Side-chain replacements in a minibinder against a MutT family NTP pyrophosphohydrolase

The target is an NTP pyrophosphohydrolase of the MutT family from Alphaproteobacteria.

Target sequence: MKQTLSVADTVMSLSHPLNRAWRSVERLFRRPARLQIAALCYRFRNGVLEVLLVSSKSSGRWILPKGWPILHRKAHRTAGIEAFEEAGVVGKVSKKPYARFRSTKGFNHDFRVRTDVLVFLLRAEAQKDDFPEAGQRTALWLPIDEAIGRCSEEGLAAVLRLLKHDMAARQTA

Starting binder: QDEFRKLSKKFDAFLDFLEENQEVFSEPEGKKIAMKVHNQFEEAWDKYQKEYDFDYLLSSDDDDDD

Co-folded model of the target and the binder:
């Protein structure tokens, strides 16, 4: 299989004057990283910290419930909305962000979607069977160590390790 | 705004489908389709992101009516 150079890679190999001109044009079309809002739903069952992960309909990739910001709505409220719409979870959402990680989807340099995922904690109080995206994704409550092992993205795994550490510290007080 | 939210969920589903079917989307025609869908979403996002008030969105003040 032959590797195909992208337009960006080709420009980087050009002479200094053309590279400078291309960087000026690229700067005009460059976009800031997009923001998504995620809910890290957690609960304790029999003393075990559990978190909720959802999968895509067609794969075993495990992620948090998340979505794009909602105009005129605070991010922590968006996190609660996404938890309900994607997994049926209802609970108390922290008003302050818990963590942030970068998510990248795609398979090569020419097609990569990068987002910053802002994570809010949600202490789960209930889970409904009737919710907007029911049947579109599998939602699983997993012990924290199993959830870390199933994560599709290292950034999410790092957030889950942080949660494990924080919750262990609270329990030993 | 509801329309962008619906579009965004379809786009997220498409990205999941793309990652699960990388062999198809690594071929030239598959790449063309993926780039077309991505560009359409980028145009919609560019239009709507200009309306966000990020100071309000990231605020942790006590409950508003939102």
């Amino acid at each position: 299989m032959k590797q195909t150079l992208s337009v960006a890679d080709t420009v980087m190999s050009l002479s200094h004057p053309l590279n400078r001109a291309w960087r000026s044009v690229e700067r005009l079309f460059r976009r800031p990283a997009r923001l998504q809002i995620a809910a890290l739903c957690y609960r304790f069952r029999n003393g075990v910290l559990e978190v909720l992960l959802v999968s895509s309909k067609s794969s075993g990739r495990w992620i948090l419930p998340k979505g794009w910001p909602i105009l005129h709505r605070k991010a922590h409220r968006t996190a609660g909305i996404e938890a309900f719409e994607e997994a049926g979870v209802v609970g108390k959402v922290s008003k302050k962000p818990y963590a942030r990680f970068r998510s990248t989807k795609g398979f090569n340099h020419d097609f990569r979607v990068r987002t910053d995922v802002l994570v809010f904690l949600l202490r789960a109080e209930a889970q409904k069977d009737d919710f907007p995206e029911a049947g579109q994704r599998t939602a699983l409550w997993l012990p924290i160590d199993e959830a870390i092992g199933r994560c599709s993205e290292e950034g999410l795994a790092a957030v889950l390790r942080l949660l494990k550490h924080d919750m262990a510290a609270r329990q030993t007080a | 705004q509801d329309e962008f939210r619906k579009l965004s969920k379809k786009f997220d589903a498409f990205l999941d489908f793309l990652e699960e079917n990388q062999e198809v989307f690594s071929e030239p025609e598959g790449k063309k389709i993926a780039m077309k869908v991505h560009n359409q979403f980028e145009e919609a996002w560019d239009k709507y992101q200009k309306e966000y008030d990020f100071d309000y969105l990231l605020s942790s003040d006590d409950d508003d009516d939102d």

All structures and changes in binding described here were computed, not measured.

1. E19Q+Y56F+S60D. In the starting binder, the first baseline, Glu19 formed a salt bridge with target Arg61, Tyr56 lay against target His72, Arg73 and Lys74, and Ser60 touched target Lys95. The variant was predicted to be neutral and was not kept. Gln19 lost the salt bridge, Phe56 held the same neighbors, and Asp60 also reached target Lys96. Small gains and losses may have cancelled.

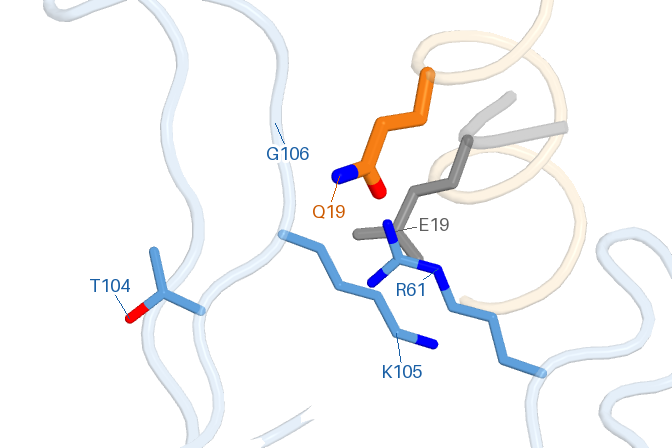
E19Q near target Arg61, Lys105 and Gly106, with the old side chain gray, the new one orange and target residues blue. Each close-up shows one of several predicted models, with close polar atoms joined by dashes; only those that persist from model to model count as bonds in the text.

2. E42D+L57I+D66Q. Glu42, in the binder's third helix, paired with target Arg34. Leu57 touched target Pro69 and Ala75, sharing a backbone hydrogen bond with the latter, and Asp66 grazed target Arg77. The modelled interface improved, making this the baseline. The shorter Asp42 bridged to both Arg31 and Arg34 of the target, Ile57 kept the backbone bond, and Gln66 had no lasting partner. Better charge pairing is a plausible cause, though no replacement was tested alone.

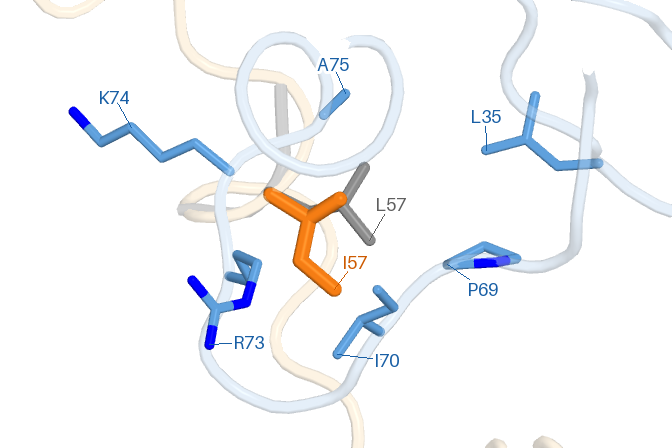
L57I beside target Pro69, Ile70 and Ala75.

3. H38L+E51N. His38, in the third helix, rested on target Phe111, while Glu51 only brushed target Leu71. The pair was computed to be favorable and was carried forward. Leu38 contacted Arg31, Phe111 and Val113 of the target, whereas Asn51 stayed peripheral. A nonpolar side chain probably suited this largely greasy patch better than an imidazole did.

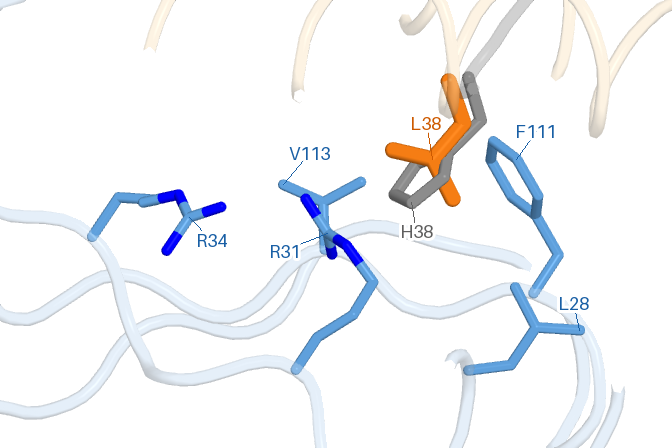
H38L among target Arg31, Phe111 and Val113.

4. I57Q. Ile57, in the fourth helix, sat against target Ala75 and bonded to its backbone. The variant came out behind in the prediction, so Ile stayed. Gln57 kept that bond and added others to the backbone of target Ile70 and Arg73, but binder Tyr52 lost its hydrogen bond to target Pro69, and binder Phe54 lost contact with that proline. The new bonds apparently did not repay the lost packing and the cost of shedding water from an amide.

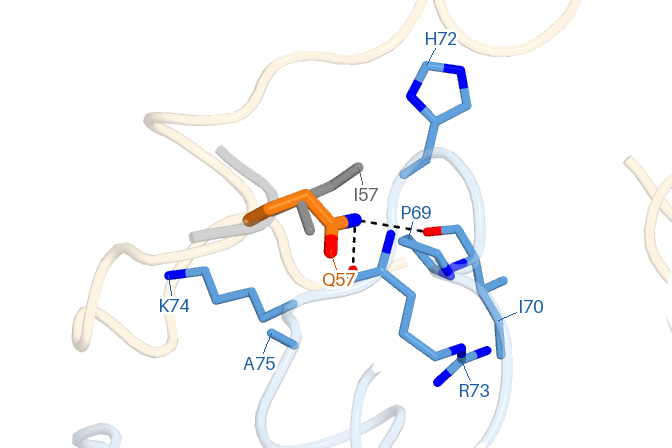
I57Q with target Ile70, Arg73 and Ala75.

5. R5Y+Q22K+M35K. Arg5, in the first helix, touched target Ile70 and formed salt bridges with target Glu82 and Glu85. Gln22 and Met35 lay on target Phe107 and Phe111, respectively. This was a poorer predicted binder and was dropped. Tyr5 offered the glutamates only hydrogen bonds, and both lysines stayed against the aromatic rings. Losing the charge pairs, or putting a charge beside Phe111, could explain the result.

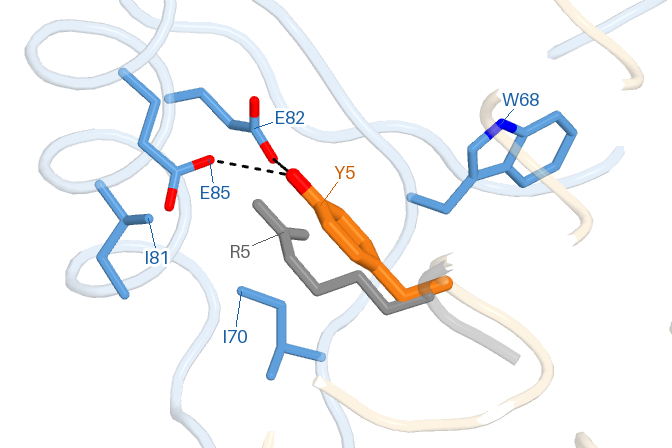
R5Y facing target Ile70, Glu82 and Glu85.

6. K31V+Y56N+D64Q. Tyr56 covered the target's His72 to Lys74 loop, while Lys31 and Asp64 made glancing contact with target Asn108 and Lys74, respectively. The modelled interface deteriorated, and the baseline stood. Asn56 hydrogen-bonded to Lys74 but no longer covered the loop, Val31 stayed marginal, Gln64 had no regular contact, and the binder shifted. Since Phe56 had preserved that packing in variant 1, the ring probably mattered more than the hydroxyl.

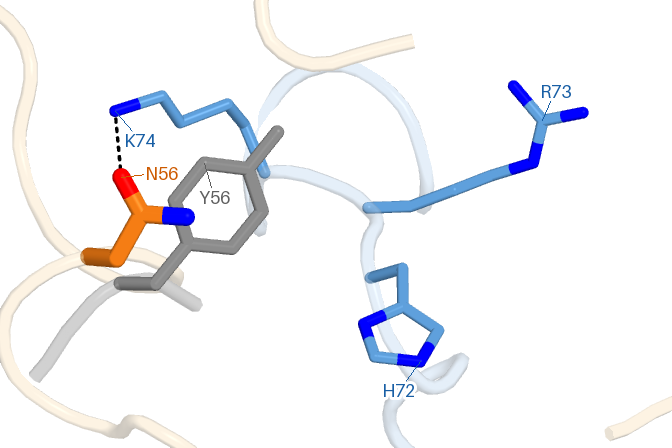
Y56N next to target His72, Arg73 and Lys74.

7. Y52S+I57W+D65K. Tyr52, in a binder loop, lay along target Pro69, Ile70 and Leu71 and hydrogen-bonded to the Pro69 backbone. Ile57 met target Ala75, and Asp65 skimmed target Lys74. The combination was predicted to be deleterious and was discarded. Ser52 hardly reached Leu71, and Lys65 found no partner. Trp57 moved onto Pro69, binder Phe54 came off it, and the pose changed. Both the gap at 52 and the bulk at 57 may have hurt.

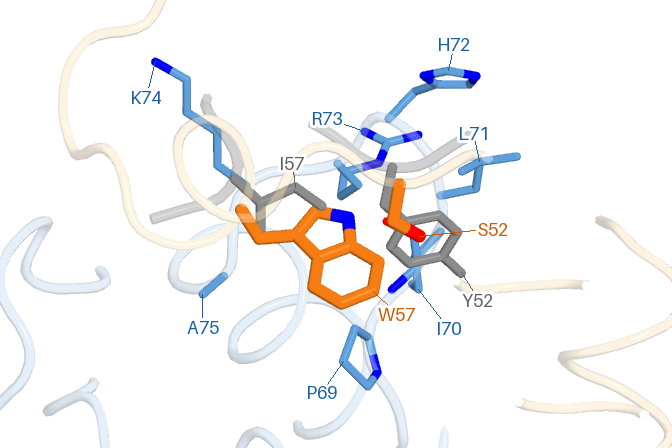
Y52S and I57W along target residues Pro69 to Ala75.

8. L38S+L58V. Leu38 sat among target Arg31, Phe111 and Val113, and Leu58 lightly touched target Leu35, Ala75 and Leu118. The variant fell far behind in the prediction and was not kept. No reliable binding arrangement emerged, so the new contacts were unknown. A small polar serine may have left the hydrophobic patch uncovered, although Val58, which favors helices less than Leu does, could have contributed.

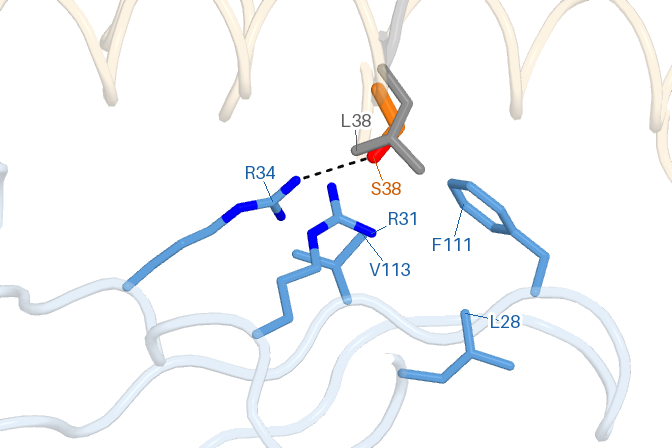
The L38S site, with target Arg31, Phe111 and Val113.

9. Q1F+D62Y. Gln1, at the binder's N terminus, touched target Leu71, and Asp62 in the tail was just within reach of target Lys95. These replacements were computed to be unfavorable and were dropped. Phe1 still met Leu71 and Tyr62 lay against target Lys74, while binder Phe11 left target Trp68 for Val113. The contacts gave no clear explanation.

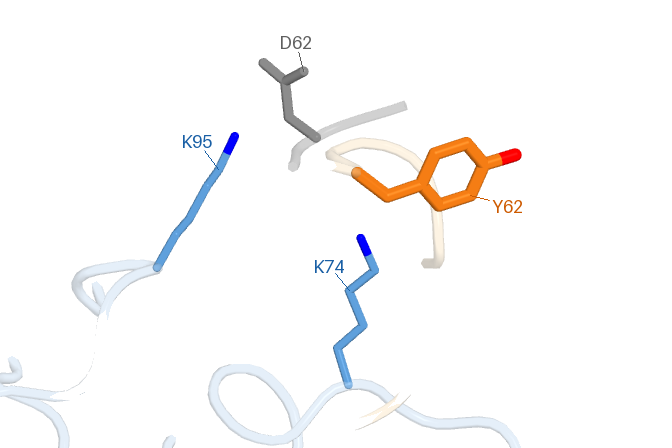
D62Y near target Lys74 and Lys95.

10. L38Q+Q66E. Leu38 spanned target Arg31, Phe111 and Val113, and Gln66 had no consistent partner. The result was a poorer predicted binder, leaving the baseline unchanged. Gln38 retained only Val113, Glu66 remained free, and binder Phe11 and Asp12 lost their contacts with target Trp68. Together with the histidine and serine results, this suggested a preference for an aliphatic side chain at 38.

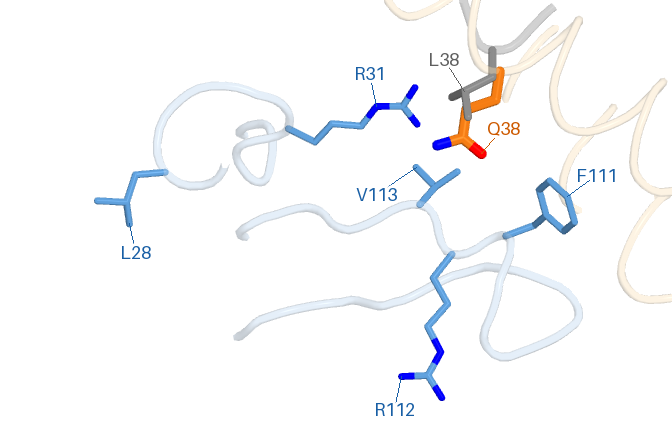
L38Q with target Arg31, Phe111 and Val113.

11. D12V+I57L. Asp12, in the first helix, hydrogen-bonded to target Trp68, and Ile57 rested on target Ala75. The modelled interface deteriorated, so neither was kept. Val12 could not make that bond and had only faint contacts. Leu57 regained target Pro69, but binder Phe54 lost it as the pose shifted. The missing Trp68 bond and the reversal of L57I were both possible causes.

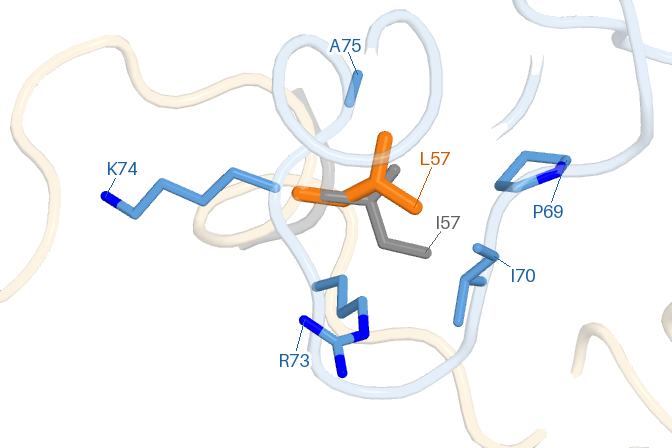
I57L beside target Pro69 and Ala75.

12. A34E+F41M+Y56N. Binder Ala34 touched target Phe111, Phe41 lay against target Trp68, and Tyr56 covered target His72 to Lys74. This set was predicted to be strongly deleterious and was discarded. The binder could not be placed with confidence. Asn56 had appeared in the milder setback of variant 6, so a carboxylate beside Phe111 or the loss of the ring at 41 may have added to the damage.

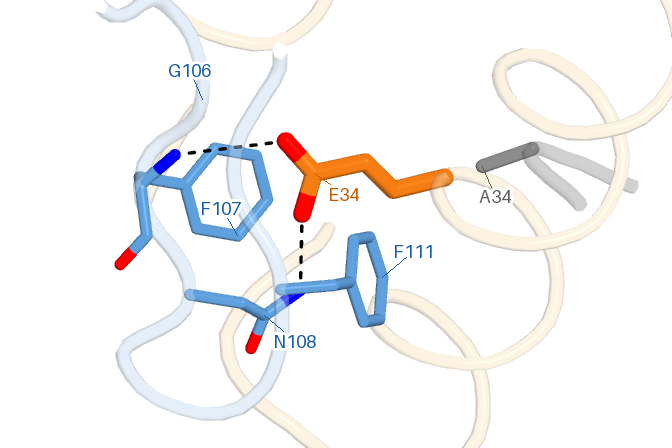
The A34E site, with target Phe107 and Phe111.

13. S60W. Ser60, at the start of the binder's tail, touched target Lys95 and Lys96. Predicted binding was essentially unchanged, and the baseline remained. Trp60 extended the contact to target Pro97, with a shift in pose. This site was probably exposed enough to accept a large ring without rewarding it.

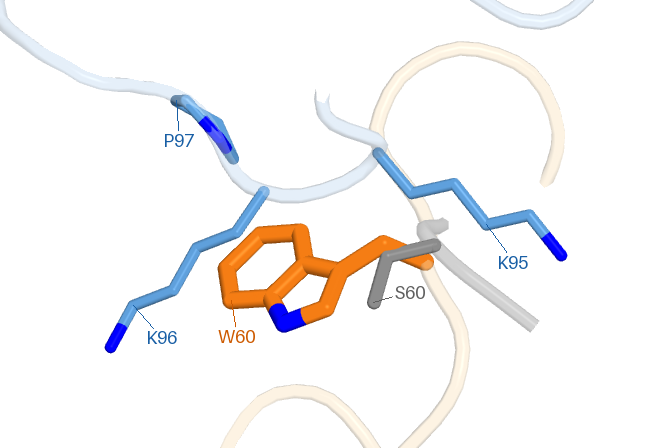
S60W against target Lys95, Lys96 and Pro97.

14. W45M+Y48A+S60D. Trp45, in the third helix, lay against target Arg34 and Pro69. Tyr48 had no persistent target contact, and Ser60 touched target Lys95 and Lys96. The variant came out ahead in the prediction and became the baseline. Met45 contacted Arg34 and Trp68 of the target, Ala48 made no contact, and Asp60 stayed by the lysines. The binder shifted, bringing its Phe4 and Asp12 against Trp68, although its Arg5 and Lys9 lost their salt bridges to target Glu82. Removing bulk may have allowed a closer fit around Trp68, but the individual effects were not separated.

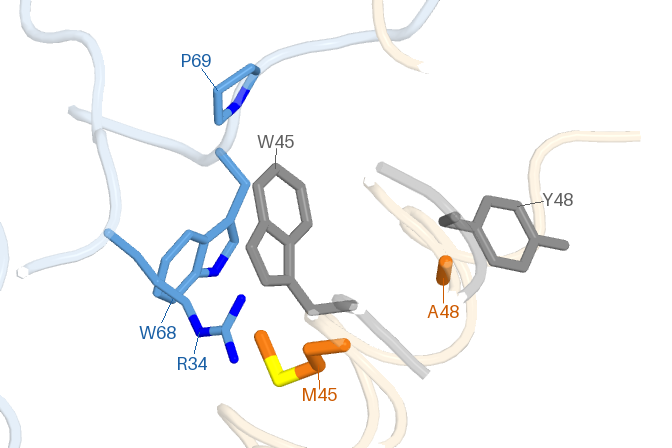
W45M and Y48A near target Arg34, Trp68 and Pro69.

15. S8G. Ser8, in the first helix, sat directly against target Trp68. This single replacement was predicted to be beneficial and was carried forward. The Gly8 backbone hydrogen-bonded to Trp68, binder Phe4 reached target Arg34, and binder Arg5 recovered target Ile70 and Glu82. Glycine usually destabilizes a helix, but here removing the side chain probably let the helix approach the indole more closely.

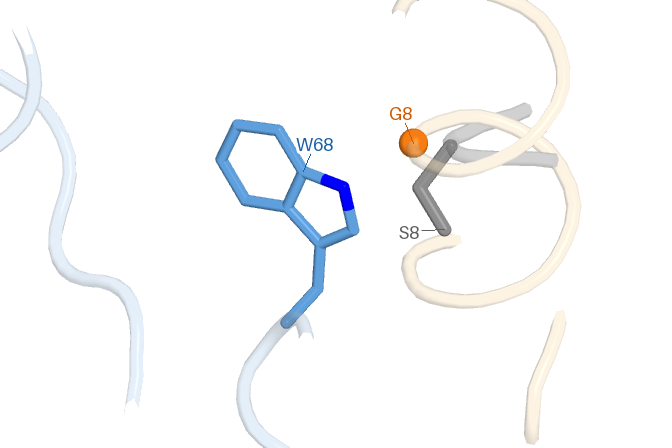
S8G beside target Trp68.

16. Q22K. Gln22, in the second helix, rested on target Phe107. The replacement was computed to be neutral and was not adopted. Lys22 lay on the same ring, presumably using its methylene groups as glutamine had, while binder Leu18 lost that contact. This hinted that R5Y or M35K had caused the decline in variant 5, although the baseline had since changed.

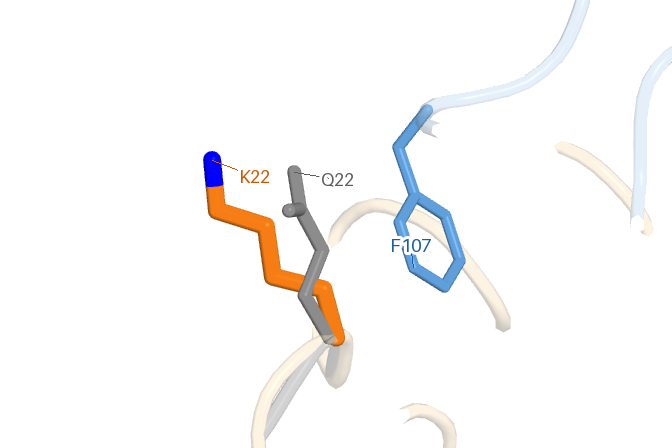
Q22K at target Phe107, with the old binder overlaid on the new pose.

17. L18G+Y52W+D61L. Leu18, in the first helix, contacted target Phe107 and Phe111. Tyr52 hydrogen-bonded to the backbone of target Pro69 and Leu71, and Asp61 formed salt bridges with target Lys74 and Lys95. The modelled interface deteriorated sharply, and the variant was dropped. Gly18 scarcely met Phe107, Trp52 kept some packing but neither hydrogen bond, and Leu61 had only a backbone bond to Lys74. Binder Gly8 and Phe11 also lost target Trp68. Weakening several separate sites at once likely explained the size of the drop.

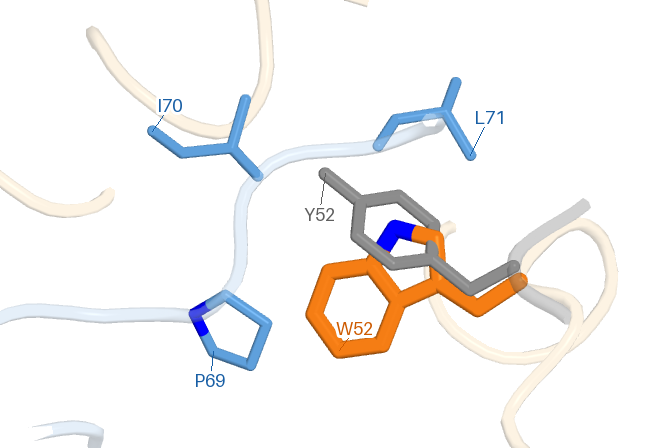
Y52W along target Pro69, Ile70 and Leu71.

18. K31Q+A34F+E43D. Binder Lys31 paired with target Asp110 and, like binder Ala34, touched target Phe111. Glu43 had no regular partner. The variant was computed to be unfavorable and was not kept. Gln31 lost the salt bridge, and Asp43 stayed out of contact. Phe34 reached target Phe111 and Val113, while binder Leu38 moved from Phe111 to target Arg31 and Val113. The lost charge pair or crowding by the new ring may have been responsible.

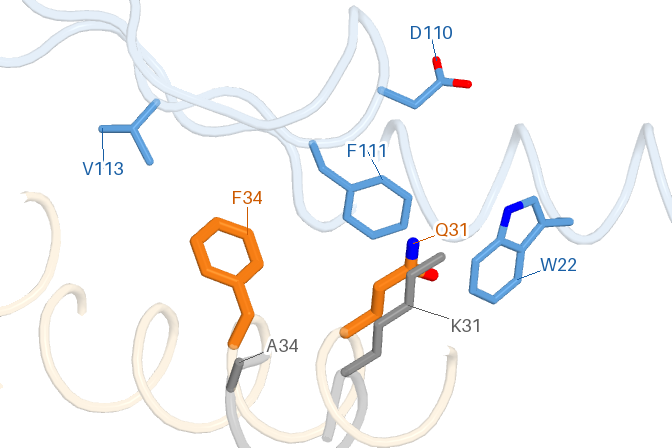
K31Q and A34F near target Asp110, Phe111 and Val113.

19. L18Y+N39F+I57L. Leu18 touched target Phe107 and Phe111, Asn39 had no stable target contact, and Ile57 sat on target Ala75. The variant came out behind in the prediction, so the baseline stayed. Tyr18 held only Phe107, Phe39 met target Ser24, and Leu57 leaned toward target Arg73 while keeping its backbone bond. Binder Lys31 and Ala34 both lost Phe111, suggesting that the larger ring at 18 disturbed this aromatic patch, though the other replacements could have played a part.

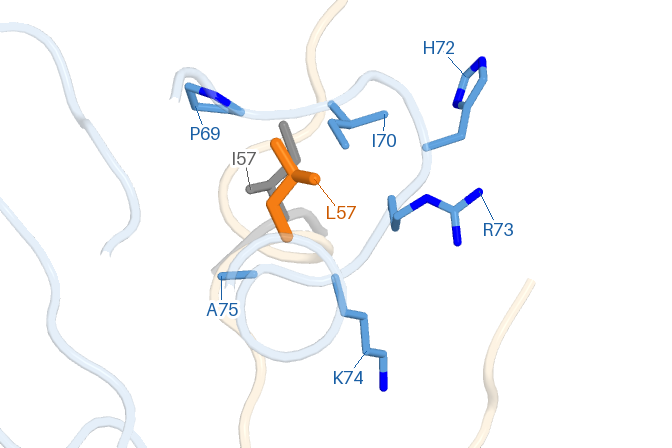
I57L with target Arg73 and Ala75.

The best design was variant 15, a far better predicted binder than the start. It carried S8G+H38L+E42D+W45M+Y48A+E51N+L57I+S60D+D66Q.

Final binder: QDEFRKLGKKFDAFLDFLEENQEVFSEPEGKKIAMKVLNQFDEAMDKAQKNYDFDYILSDDDDDDQ

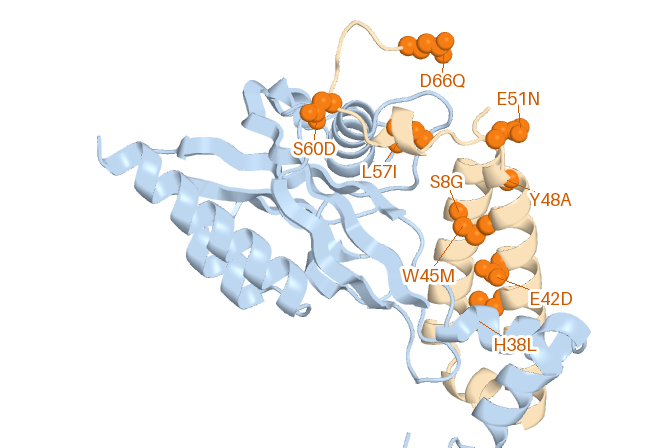
The final complex, with the target pale blue, the binder pale orange and the side chains that differ from the start as orange spheres.

The predictions favored a close fit around target Trp68, with glycine at binder position 8 and Phe4, Phe11, Asp12 and Met45 around it. At the target's Phe107, Phe111 and Val113 patch, they favored moderately sized nonpolar binder residues, namely Leu15, Leu18, Met35 and Leu38, alongside a small Ala34. Along target Pro69 to Ala75, the preferred binder had Tyr52 for both packing and backbone hydrogen bonds, aromatic rings at 54 and 56, and Ile57.

Complementary charges surrounded these patches. Binder Arg5 faced target Glu82 and Glu85, binder Lys31 faced target Asp110, binder Asp42 faced target Arg31 and Arg34, and binder Asp60 and Asp61 faced target Lys74, Lys95 and Lys96. Positions 22 and 60 tolerated change.

The predictions argued against polar residues at 38, glutamine at 57, small side chains at 18, 52 or 56, added bulk at 18 or 34, and removal of the salt bridges at 5, 31 or 61. Only S8G and I57Q shifted the prediction as single replacements, so the other preferences were inferred from combinations and are less certain.